# Nanobody swaps against a bacterial anti-sigma-factor antagonist

Target, a bacterial anti-sigma-factor antagonist: MECTVTHAGSNVHFTVTGKIDEQGAEELKARFLSLDRSAITDAIFDFSDVPHIGSAGIGKLLLFYKELAVSGGVIRIENVSPALYDLFAVLRLDSIFSISKG

Starting nanobody binder, numbered sequentially: QVQLQESGGGLVQPGGSLRLSCAASGRLSNVVGHSWFRQAPGKEREFVATAYVLVPLTFYADSVQGRFTVSRDNAKNTVYLQMNSLKPEDTAVYYCAIITLNPPGQAIVYWGQGTQVTVSS

Structure prediction before any mutation:
Amino acid sequence: MECTVTHAGSNVHFTVTGKIDEQGAEELKARFLSLDRSAITDAIFDFSDVPHIGSAGIGKLLLFYKELAVSGGVIRIENVSPALYDLFAVLRLDSIFSISKG
Amino acid sequence: QVQLQESGGGLVQPGGSLRLSCAASGRLSNVVGHSWFRQAPGKEREFVATAYVLVPLTFYADSVQGRFTVSRDNAKNTVYLQMNSLKPEDTAVYYCAIITLNPPGQAIVYWGQGTQVTVSS
Repeated sequence: MECTVTHAGSNVHFTVTGKIDEQGAEELKARFLSLDRSAITDAIFDFSDVPHIGSAGIGKLLLFYKELAVSGGVIRIENVSPALYDLFAVLRLDSIFSISKG
Repeated sequence: QVQLQESGGGLVQPGGSLRLSCAASGRLSNVVGHSWFRQAPGKEREFVATAYVLVPLTFYADSVQGRFTVSRDNAKNTVYLQMNSLKPEDTAVYYCAIITLNPPGQAIVYWGQGTQVTVSS
């Protein structure tokens, strides 16, 4: 899994490439924790090149949600494949994150 | 084979309380969350509450926020729904659901049989 992080003011963009397995989930967490989370209003994850996500990745996204919510920040997940969108809907994550298809 | 059994339903007066239980039997792995749904007569099944397993996070439907509390007993594979300040509009069959992610990328939902909750004077 590869992750590129870019900033646009208080918006932080995570461009993620590859599967989010246990190792990928830990790499994503490390990138997130290196940021000043209190300064983030929107964490945007571009999933256009993410073929699947495991339970560890789901857990990390939920952890990021809790962290950002303390200061009023939100998570957006964009360019989600149809299969991944259905997974998020089954898990009720579309009630927690802003999720859009690719 | 996984089976879910709800219990604790019944008849209660407005303003009263009930505690629902959902016990799971069988082998469960890769559980992501436990949820409660309800279905009133003539209505579609609606979301009530969820407790995620991997993070101590709960989420509630607006209509029950502040009145209902979901919790888990991991040792017993049991999830609970504490329902306080009950209203006639809470009358429904309540269903427990367990969501697993098996194999990676495939979600499976297990449903219970339901327990009736009736709120009436």

All complexes were modeled, and the binding outcomes drawn from them are predictions, not measurements.

## Round 1: tyrosine 52 to tryptophan, isoleucine 99 to tryptophan

With both swaps in the binder, its predicted hold loosened greatly. In the parent (the best design so far), Tyr52 of CDR2 had rested against target Leu62, Leu93 and Ile96 and hydrogen-bonded to the Leu91 backbone, while Ile99 of CDR3 met Leu91. No reliable pose emerged, perhaps because the tryptophans were too bulky.

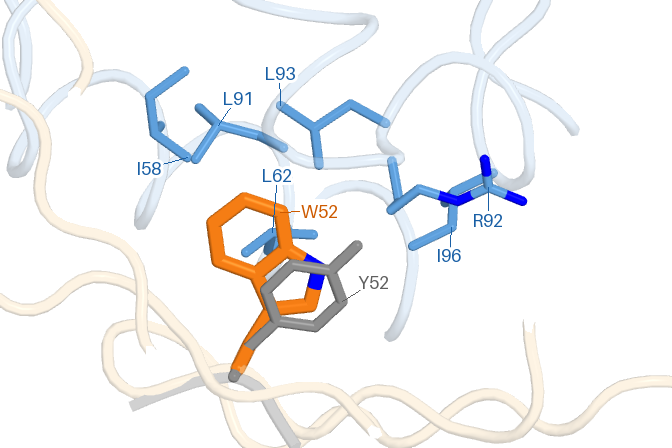
Tyrosine 52 to tryptophan, overlaid on the parent's pose near Leu62, Leu91 and Leu93, with the old side chain gray, the new orange and target residues blue. Dashes in these pictures mark polar contacts in a single prediction; a bond that most other predictions lack is treated as absent in the text.

## Round 2: glycine 33 to alanine, alanine 107 to proline

Edited this way, the binder was predicted to bind more strongly, and it became the parent. Position 107 in CDR3 moved from target Val90 to Leu87. In CDR1, Ala33 grazed target Leu91, where glycine had made no lasting contact, and Val32 gained target Ser55. Both swaps restrict backbone freedom and may have steadied the loops.

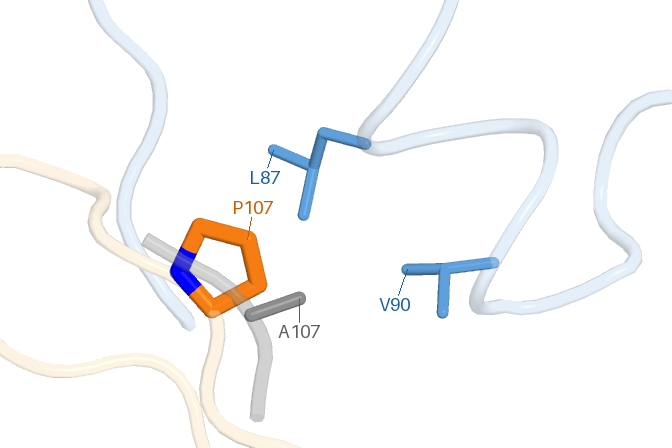
Alanine 107 to proline, beside target Leu87 and Val90.

## Round 3: valine 32 to isoleucine, threonine 100 to alanine, valine 109 to glutamate

This variant was probably a worse binder by prediction, and was dropped. Ile32 kept valine's contacts with target Ser55 and Leu91, and position 100 stayed clear of the target. Glu109 in CDR3 lay more fully against target Val90 but formed no salt bridge, while binder Val55 lost target Gly59. A charge left unpaired beside a nonpolar residue may have been costly.

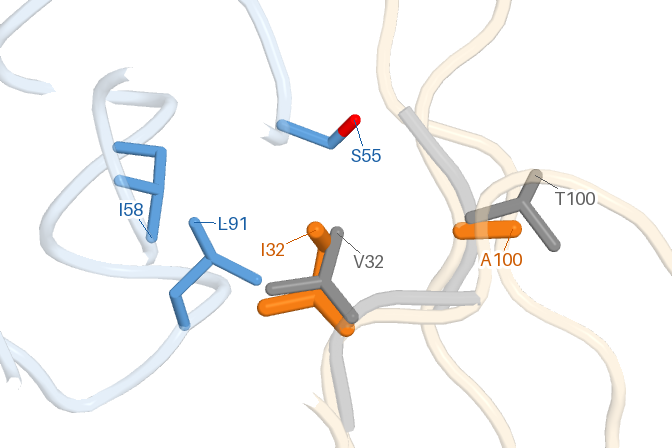
Valine 32 to isoleucine and threonine 100 to alanine, with target Ser55, Ile58 and Leu91.

## Round 4: valine 32 to isoleucine, proline 104 to arginine

Predicted affinity came out ahead of the parent's, and both swaps were kept. Ile32 again met target Ser55 and Leu91, whereas Arg104 in CDR3 only brushed target His52, against which proline had rested. Binder Pro107 gained target Val90, and binder Leu101 lost target Leu87. These exchanges did not clearly explain the improvement.

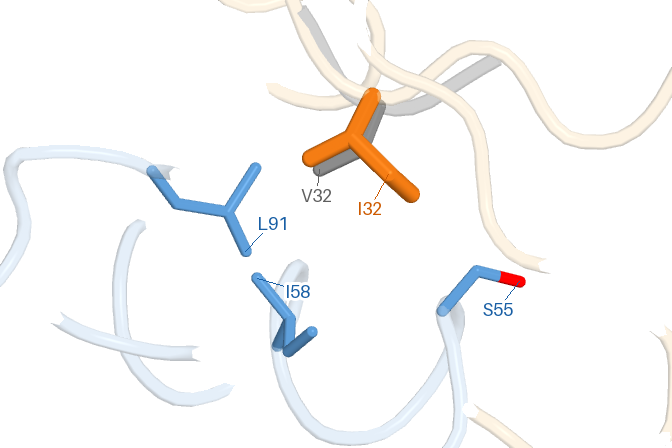
Valine 32 to isoleucine, near target Ser55, Ile58 and Leu91.

## Round 5: isoleucine 99 to glycine, valine 109 to glutamate

Provided both swaps were present, the modeled hold tightened, giving a new parent. Gly99 largely gave up isoleucine's contact with target Leu91, but Glu109 lay against Val90 and formed a salt bridge with Arg92, a target loop residue.

Binder Ala33 and framework Phe37 now met Arg92, and the hydrogen bond from binder Tyr52 moved from the Leu91 backbone to that of Arg92. Binder Phe47 lost Arg92, and Ile32 lost target Ser55. Removing the side chain at 99 may have let Arg92 reach the glutamate, which had gone unpaired in round 3.

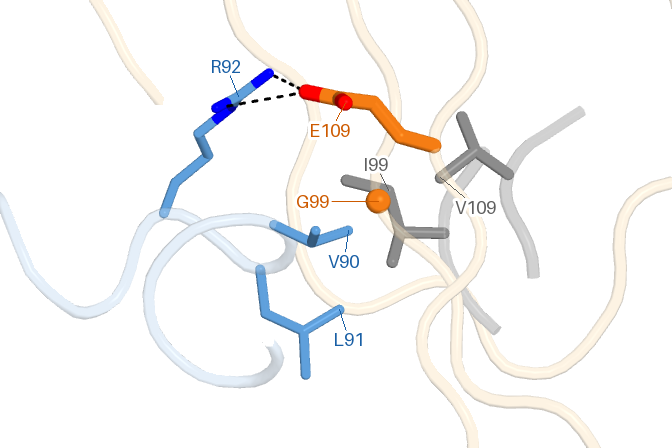
Isoleucine 99 to glycine and valine 109 to glutamate, with target Val90, Leu91 and Arg92.

## Round 6: leucine 57 to asparagine, glycine 99 to tyrosine, arginine 104 to asparagine

So edited, the binder was expected to bind much less strongly. Asn57 in CDR2 kept leucine's contact with target Tyr65, added a hydrogen bond to it and reached Ile96. Tyr99 pressed on target Leu91 and Arg92, and Asn104 skimmed His52. However, binder Tyr52 lost target Leu62, and binder Leu54 traded target Ser55 and Ile58 for Leu62. The new contacts may have come at the price of displacing CDR2.

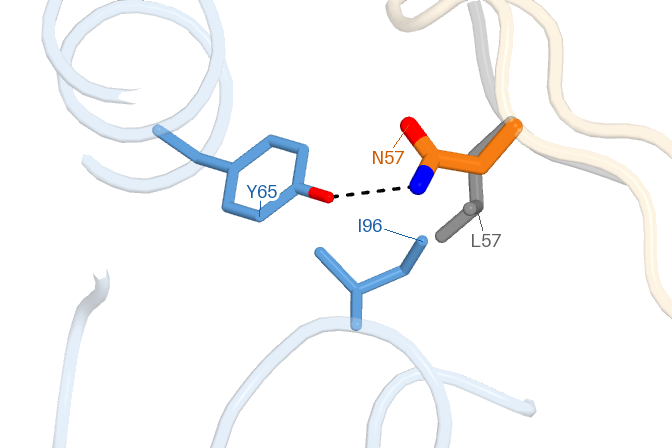
Leucine 57 to asparagine near target Tyr65 and Ile96, with the parent overlaid on the new pose.

## Round 7: leucine 57 to lysine, glutamate 109 to proline

The prediction marked this as probably a far worse binder, and no dependable pose was found. Proline could not keep the salt bridge to target Arg92, and lysine brought a positive charge to the position that had met target Tyr65, next to Lys66. Either could have contributed.

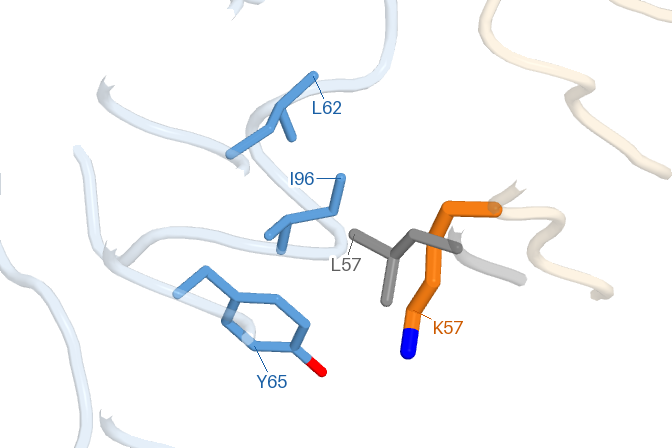
Leucine 57 to lysine, with target Leu62, Tyr65 and Ile96.

## Round 8: proline 56 to tyrosine, arginine 104 to serine

Computed affinity came out about even, and the parent was retained. Position 56 in CDR2 still hydrogen-bonded to target Lys66 through its own backbone, which plausibly made the side chain unimportant. Ser104 only grazed target His52, replacing an arginine that by then had no stable contact.

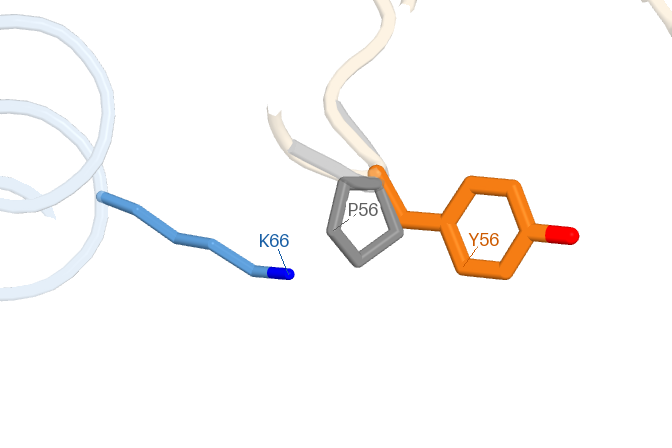
Proline 56 to tyrosine, beside target Lys66.

## Round 9: isoleucine 32 to threonine, phenylalanine 59 to methionine

With these swaps, the predicted hold loosened sharply, and the model could not place the binder reliably. Ile32 had covered target Leu91, and Phe59 in CDR2 had lain on target Ser95 and Ile96. Polar threonine and flexible methionine may have covered these largely nonpolar surfaces less well.

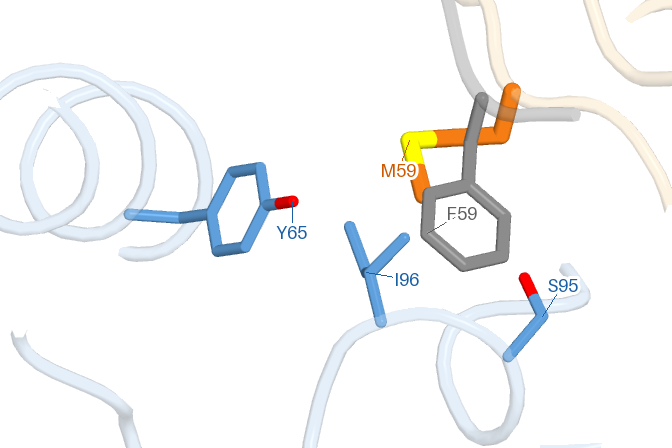
Phenylalanine 59 to methionine, with target Tyr65, Ser95 and Ile96.

## Round 10: isoleucine 32 to alanine, tyrosine 52 to isoleucine

Carrying this pair, the binder was predicted to bind far less strongly. The pose shifted, and Ala32 met target Val90 instead of Leu91. Ile52 reached only Leu91, giving up target Leu62, Leu93, Ile96 and the hydrogen bond to the Arg92 backbone. Binder Leu54 also left target Ser55 and Ile58. The smaller side chains apparently could not maintain the parent's fit.

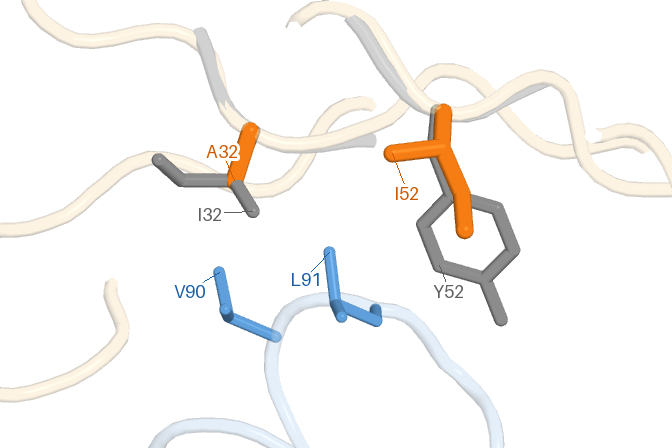
Tyrosine 52 to isoleucine and isoleucine 32 to alanine near target Val90 and Leu91, with the parent overlaid on the new pose.

## Round 11: tyrosine 52 to valine, leucine 54 to lysine

This was probably a much poorer binder in the model, which gave no trustworthy pose. Valine lacked tyrosine's reach and hydroxyl. Leu54 in CDR2 had sat on the target helix at Ser55, Ile58 and Gly59, where lysine's charge would likely be hard to bury.

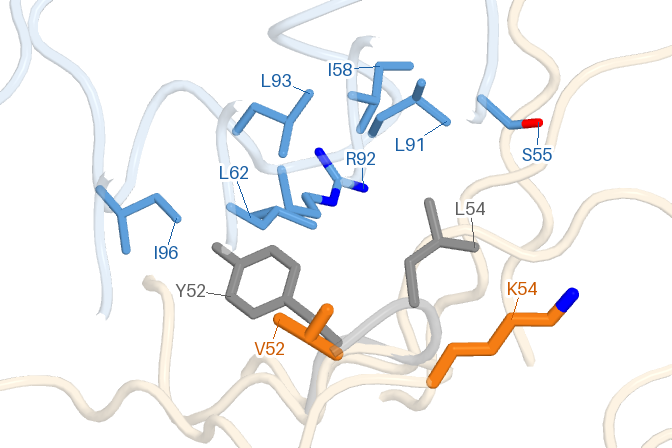
Tyrosine 52 to valine and leucine 54 to lysine, overlaid on the parent's pose near target Ser55, Ile58, Leu62 and Leu93.

## Round 12: tyrosine 52 to glycine, arginine 104 to isoleucine

Predicted affinity fell far behind the parent's, and the binder's placement was uncertain. Since Arg104 had no lasting contact, the likelier cause was removal of the ring that had filled the space among target Leu62, Leu93 and Ile96.

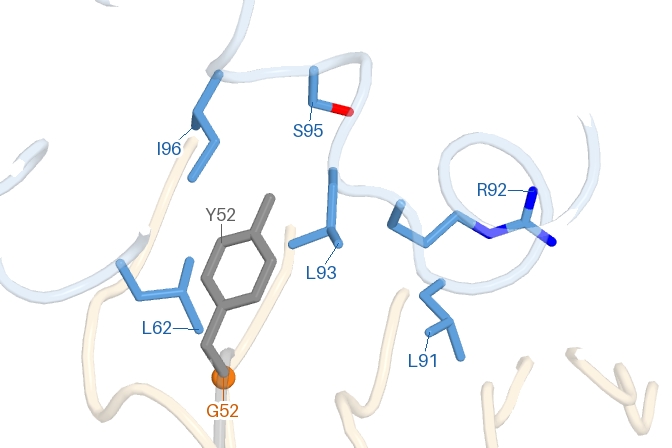
Tyrosine 52 to glycine, overlaid on the parent's pose near target Leu62, Leu93 and Ile96.

## Round 13: valine 55 to leucine, arginine 104 to asparagine

With both swaps present, the computed hold weakened greatly. Leu55 in CDR2 met target Leu62 and Leu63 as valine had, and Asn104 brushed His52. Elsewhere, binder Pro56 lost its hydrogen bond to target Lys66, Ala33 lost target Arg92, and Pro107 lost target Leu91. The longer side chain at 55 may have nudged the binder away, although it was not tested alone.

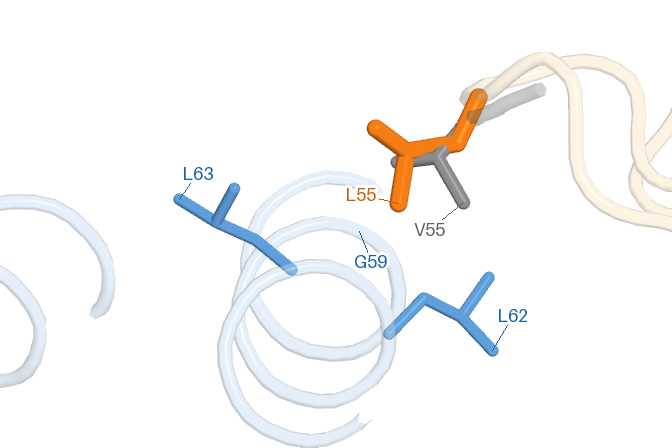
Valine 55 to leucine, against target Gly59, Leu62 and Leu63.

## Round 14: tyrosine 52 to phenylalanine, leucine 101 to glycine

Thus changed, the binder was expected to bind far less strongly, and it had no reliable pose. Phenylalanine kept the ring but lacked a hydroxyl to bond with the target Arg92 backbone. Glycine removed a CDR3 side chain that had spanned target Ser55, Leu87 and Leu91. The two losses could not be separated.

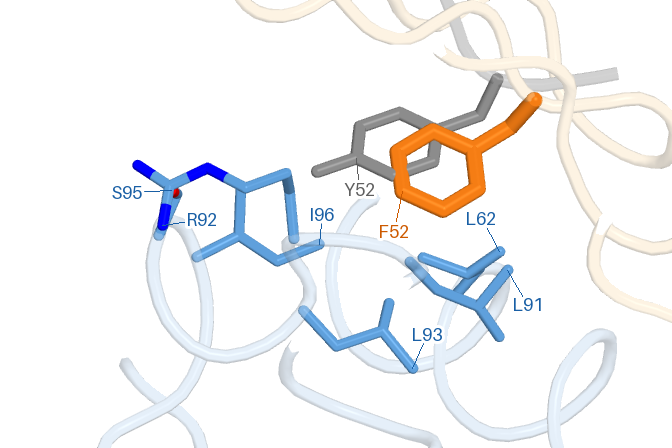
Tyrosine 52 to phenylalanine, with target Leu62, Arg92, Leu93 and Ile96.

## Round 15: tyrosine 52 to valine, leucine 57 to tryptophan

The modeled verdict was probably a much worse binder, without a credible pose. Valine again removed the ring and hydrogen bond at 52, and a larger residue facing target Tyr65 evidently did not compensate.

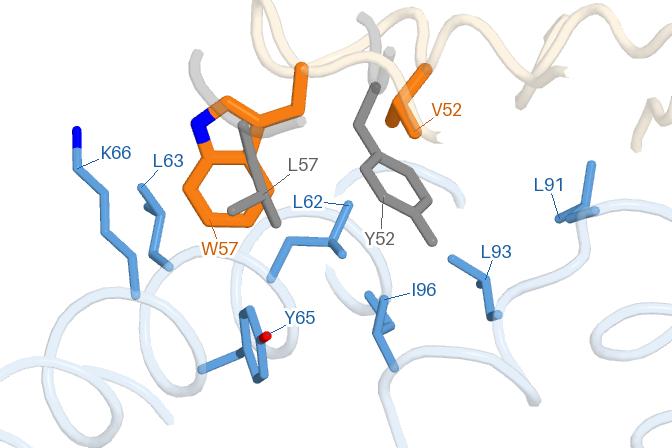
Tyrosine 52 to valine and leucine 57 to tryptophan, with target Leu62, Tyr65, Lys66 and Leu93.

## Round 16: leucine 57 to arginine, glycine 99 to arginine, isoleucine 108 to valine

Predicted affinity came out far behind, and no dependable complex formed. The arginines would have placed bulk and positive charge near target Lys66 and Arg92, suggesting crowding or repulsion. Ile108 in CDR3 had only skimmed target Val90, so shortening it seemed less important.

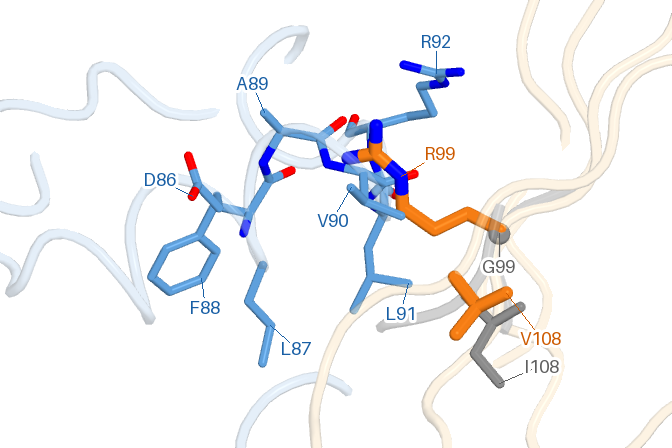
Glycine 99 to arginine and isoleucine 108 to valine, overlaid on the parent's pose near target Val90, Leu91 and Arg92.

## Round 17: valine 31 to proline, proline 56 to aspartate, threonine 100 to alanine

Provided all three were present, the predicted hold tightened, and this variant became the parent. Position 31 in CDR1 stayed off the target, position 100 still grazed target Leu91, and Asp56 kept the backbone hydrogen bond to target Lys66. Binder Pro107 lost Leu91. The contacts did not explain the gain, though a stiffer CDR1 or a negative charge near Lys66 might have helped.

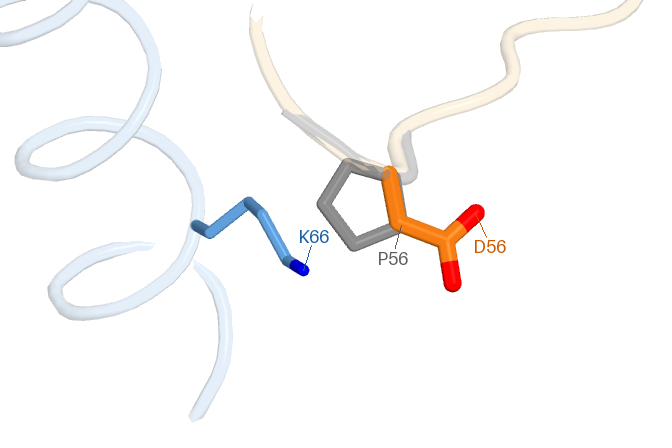
Proline 56 to aspartate, beside target Lys66.

## Round 18: threonine 50 to glutamate, tyrosine 52 to phenylalanine, alongside proline 107 to phenylalanine

With these edits, the binder was predicted to bind much less strongly and could not be placed reliably. Thr50 in CDR2 had brushed target Arg92, but offering a negative charge there did not rescue the combination. The missing hydroxyl at 52, or a bulky ring where Pro107 had met target Leu87 and Val90, may have contributed.

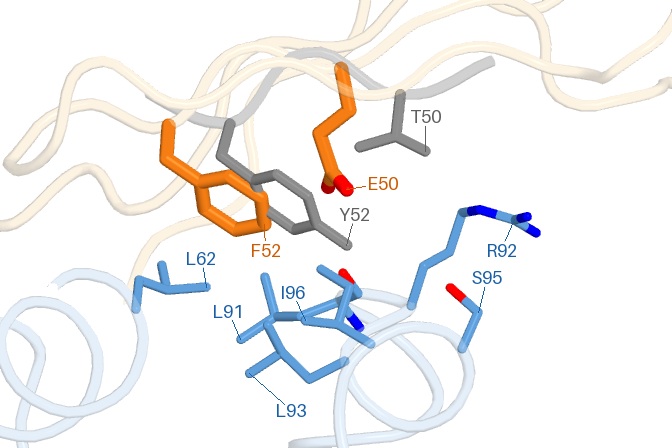
Tyrosine 52 to phenylalanine and threonine 50 to glutamate, with target Leu62, Arg92 and Leu93.

## Round 19: leucine 54 to aspartate, valine 55 to phenylalanine, leucine 57 to serine

By prediction, this was probably a far weaker binder. Asp54 abandoned target Ser55, Ile58 and Gly59, and Phe55 kept target Leu62 but exchanged Leu63 for Gly59. Ser57 lost target Tyr65 and scarcely reached Lys66, while binder Asp56 lost its hydrogen bond to that lysine. Replacing the leucines with short polar residues likely weakened the hydrophobic fit along this helix.

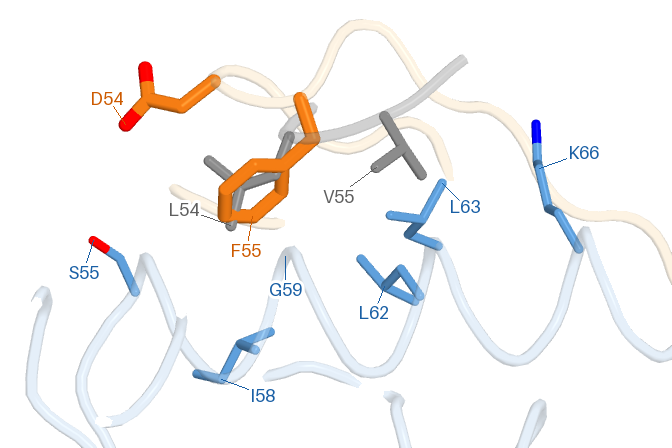
Valine 55 to phenylalanine and leucine 54 to aspartate, with target Ser55, Ile58, Gly59, Leu62 and Leu63.

## Final design and target preferences

The best design came from round 17, included the swaps from rounds 2, 4 and 5, and was predicted to bind far better than the start, with a confidently modeled interface.

Final sequence: QVQLQESGGGLVQPGGSLRLSCAASGRLSNPIAHSWFRQAPGKEREFVATAYVLVDLTFYADSVQGRFTVSRDNAKNTVYLQMNSLKPEDTAVYYCAIGALNPRGQPIEYWGQGTQVTVSS

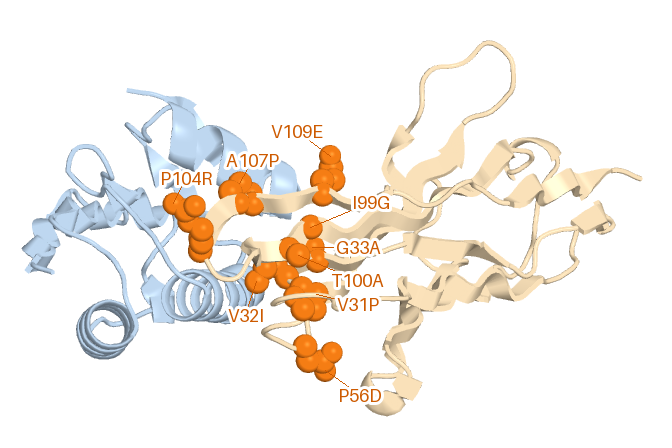
The final complex, with the target pale blue, the binder pale orange and side chains differing from the start as orange spheres.

The predictions favored hydrophobic coverage of the target's helices. Binder Tyr52 sat among target Leu62, Leu93 and Ile96 and hydrogen-bonded to the Arg92 backbone. Every variant replacing it fared far worse, although each carried other swaps. Binder Leu54, Val55 and Leu57 followed the target helix from Ser55 to Lys66, and Phe59 covered target Ser95 and Ile96. Binder Ile32, Leu101 and Pro107 together covered target Leu87, Val90 and Leu91.

At target Arg92, the predictions favored binder Glu109 together with Gly99, flanked by Ala33 and Phe37. Position 56 bonded through its backbone and accepted varied side chains, while 104 contributed little contact. The disfavored combinations included those with bulk at 99, larger residues at 55, charged or polar replacements at 54 and 57, or smaller residues than isoleucine at 32 and leucine at 101.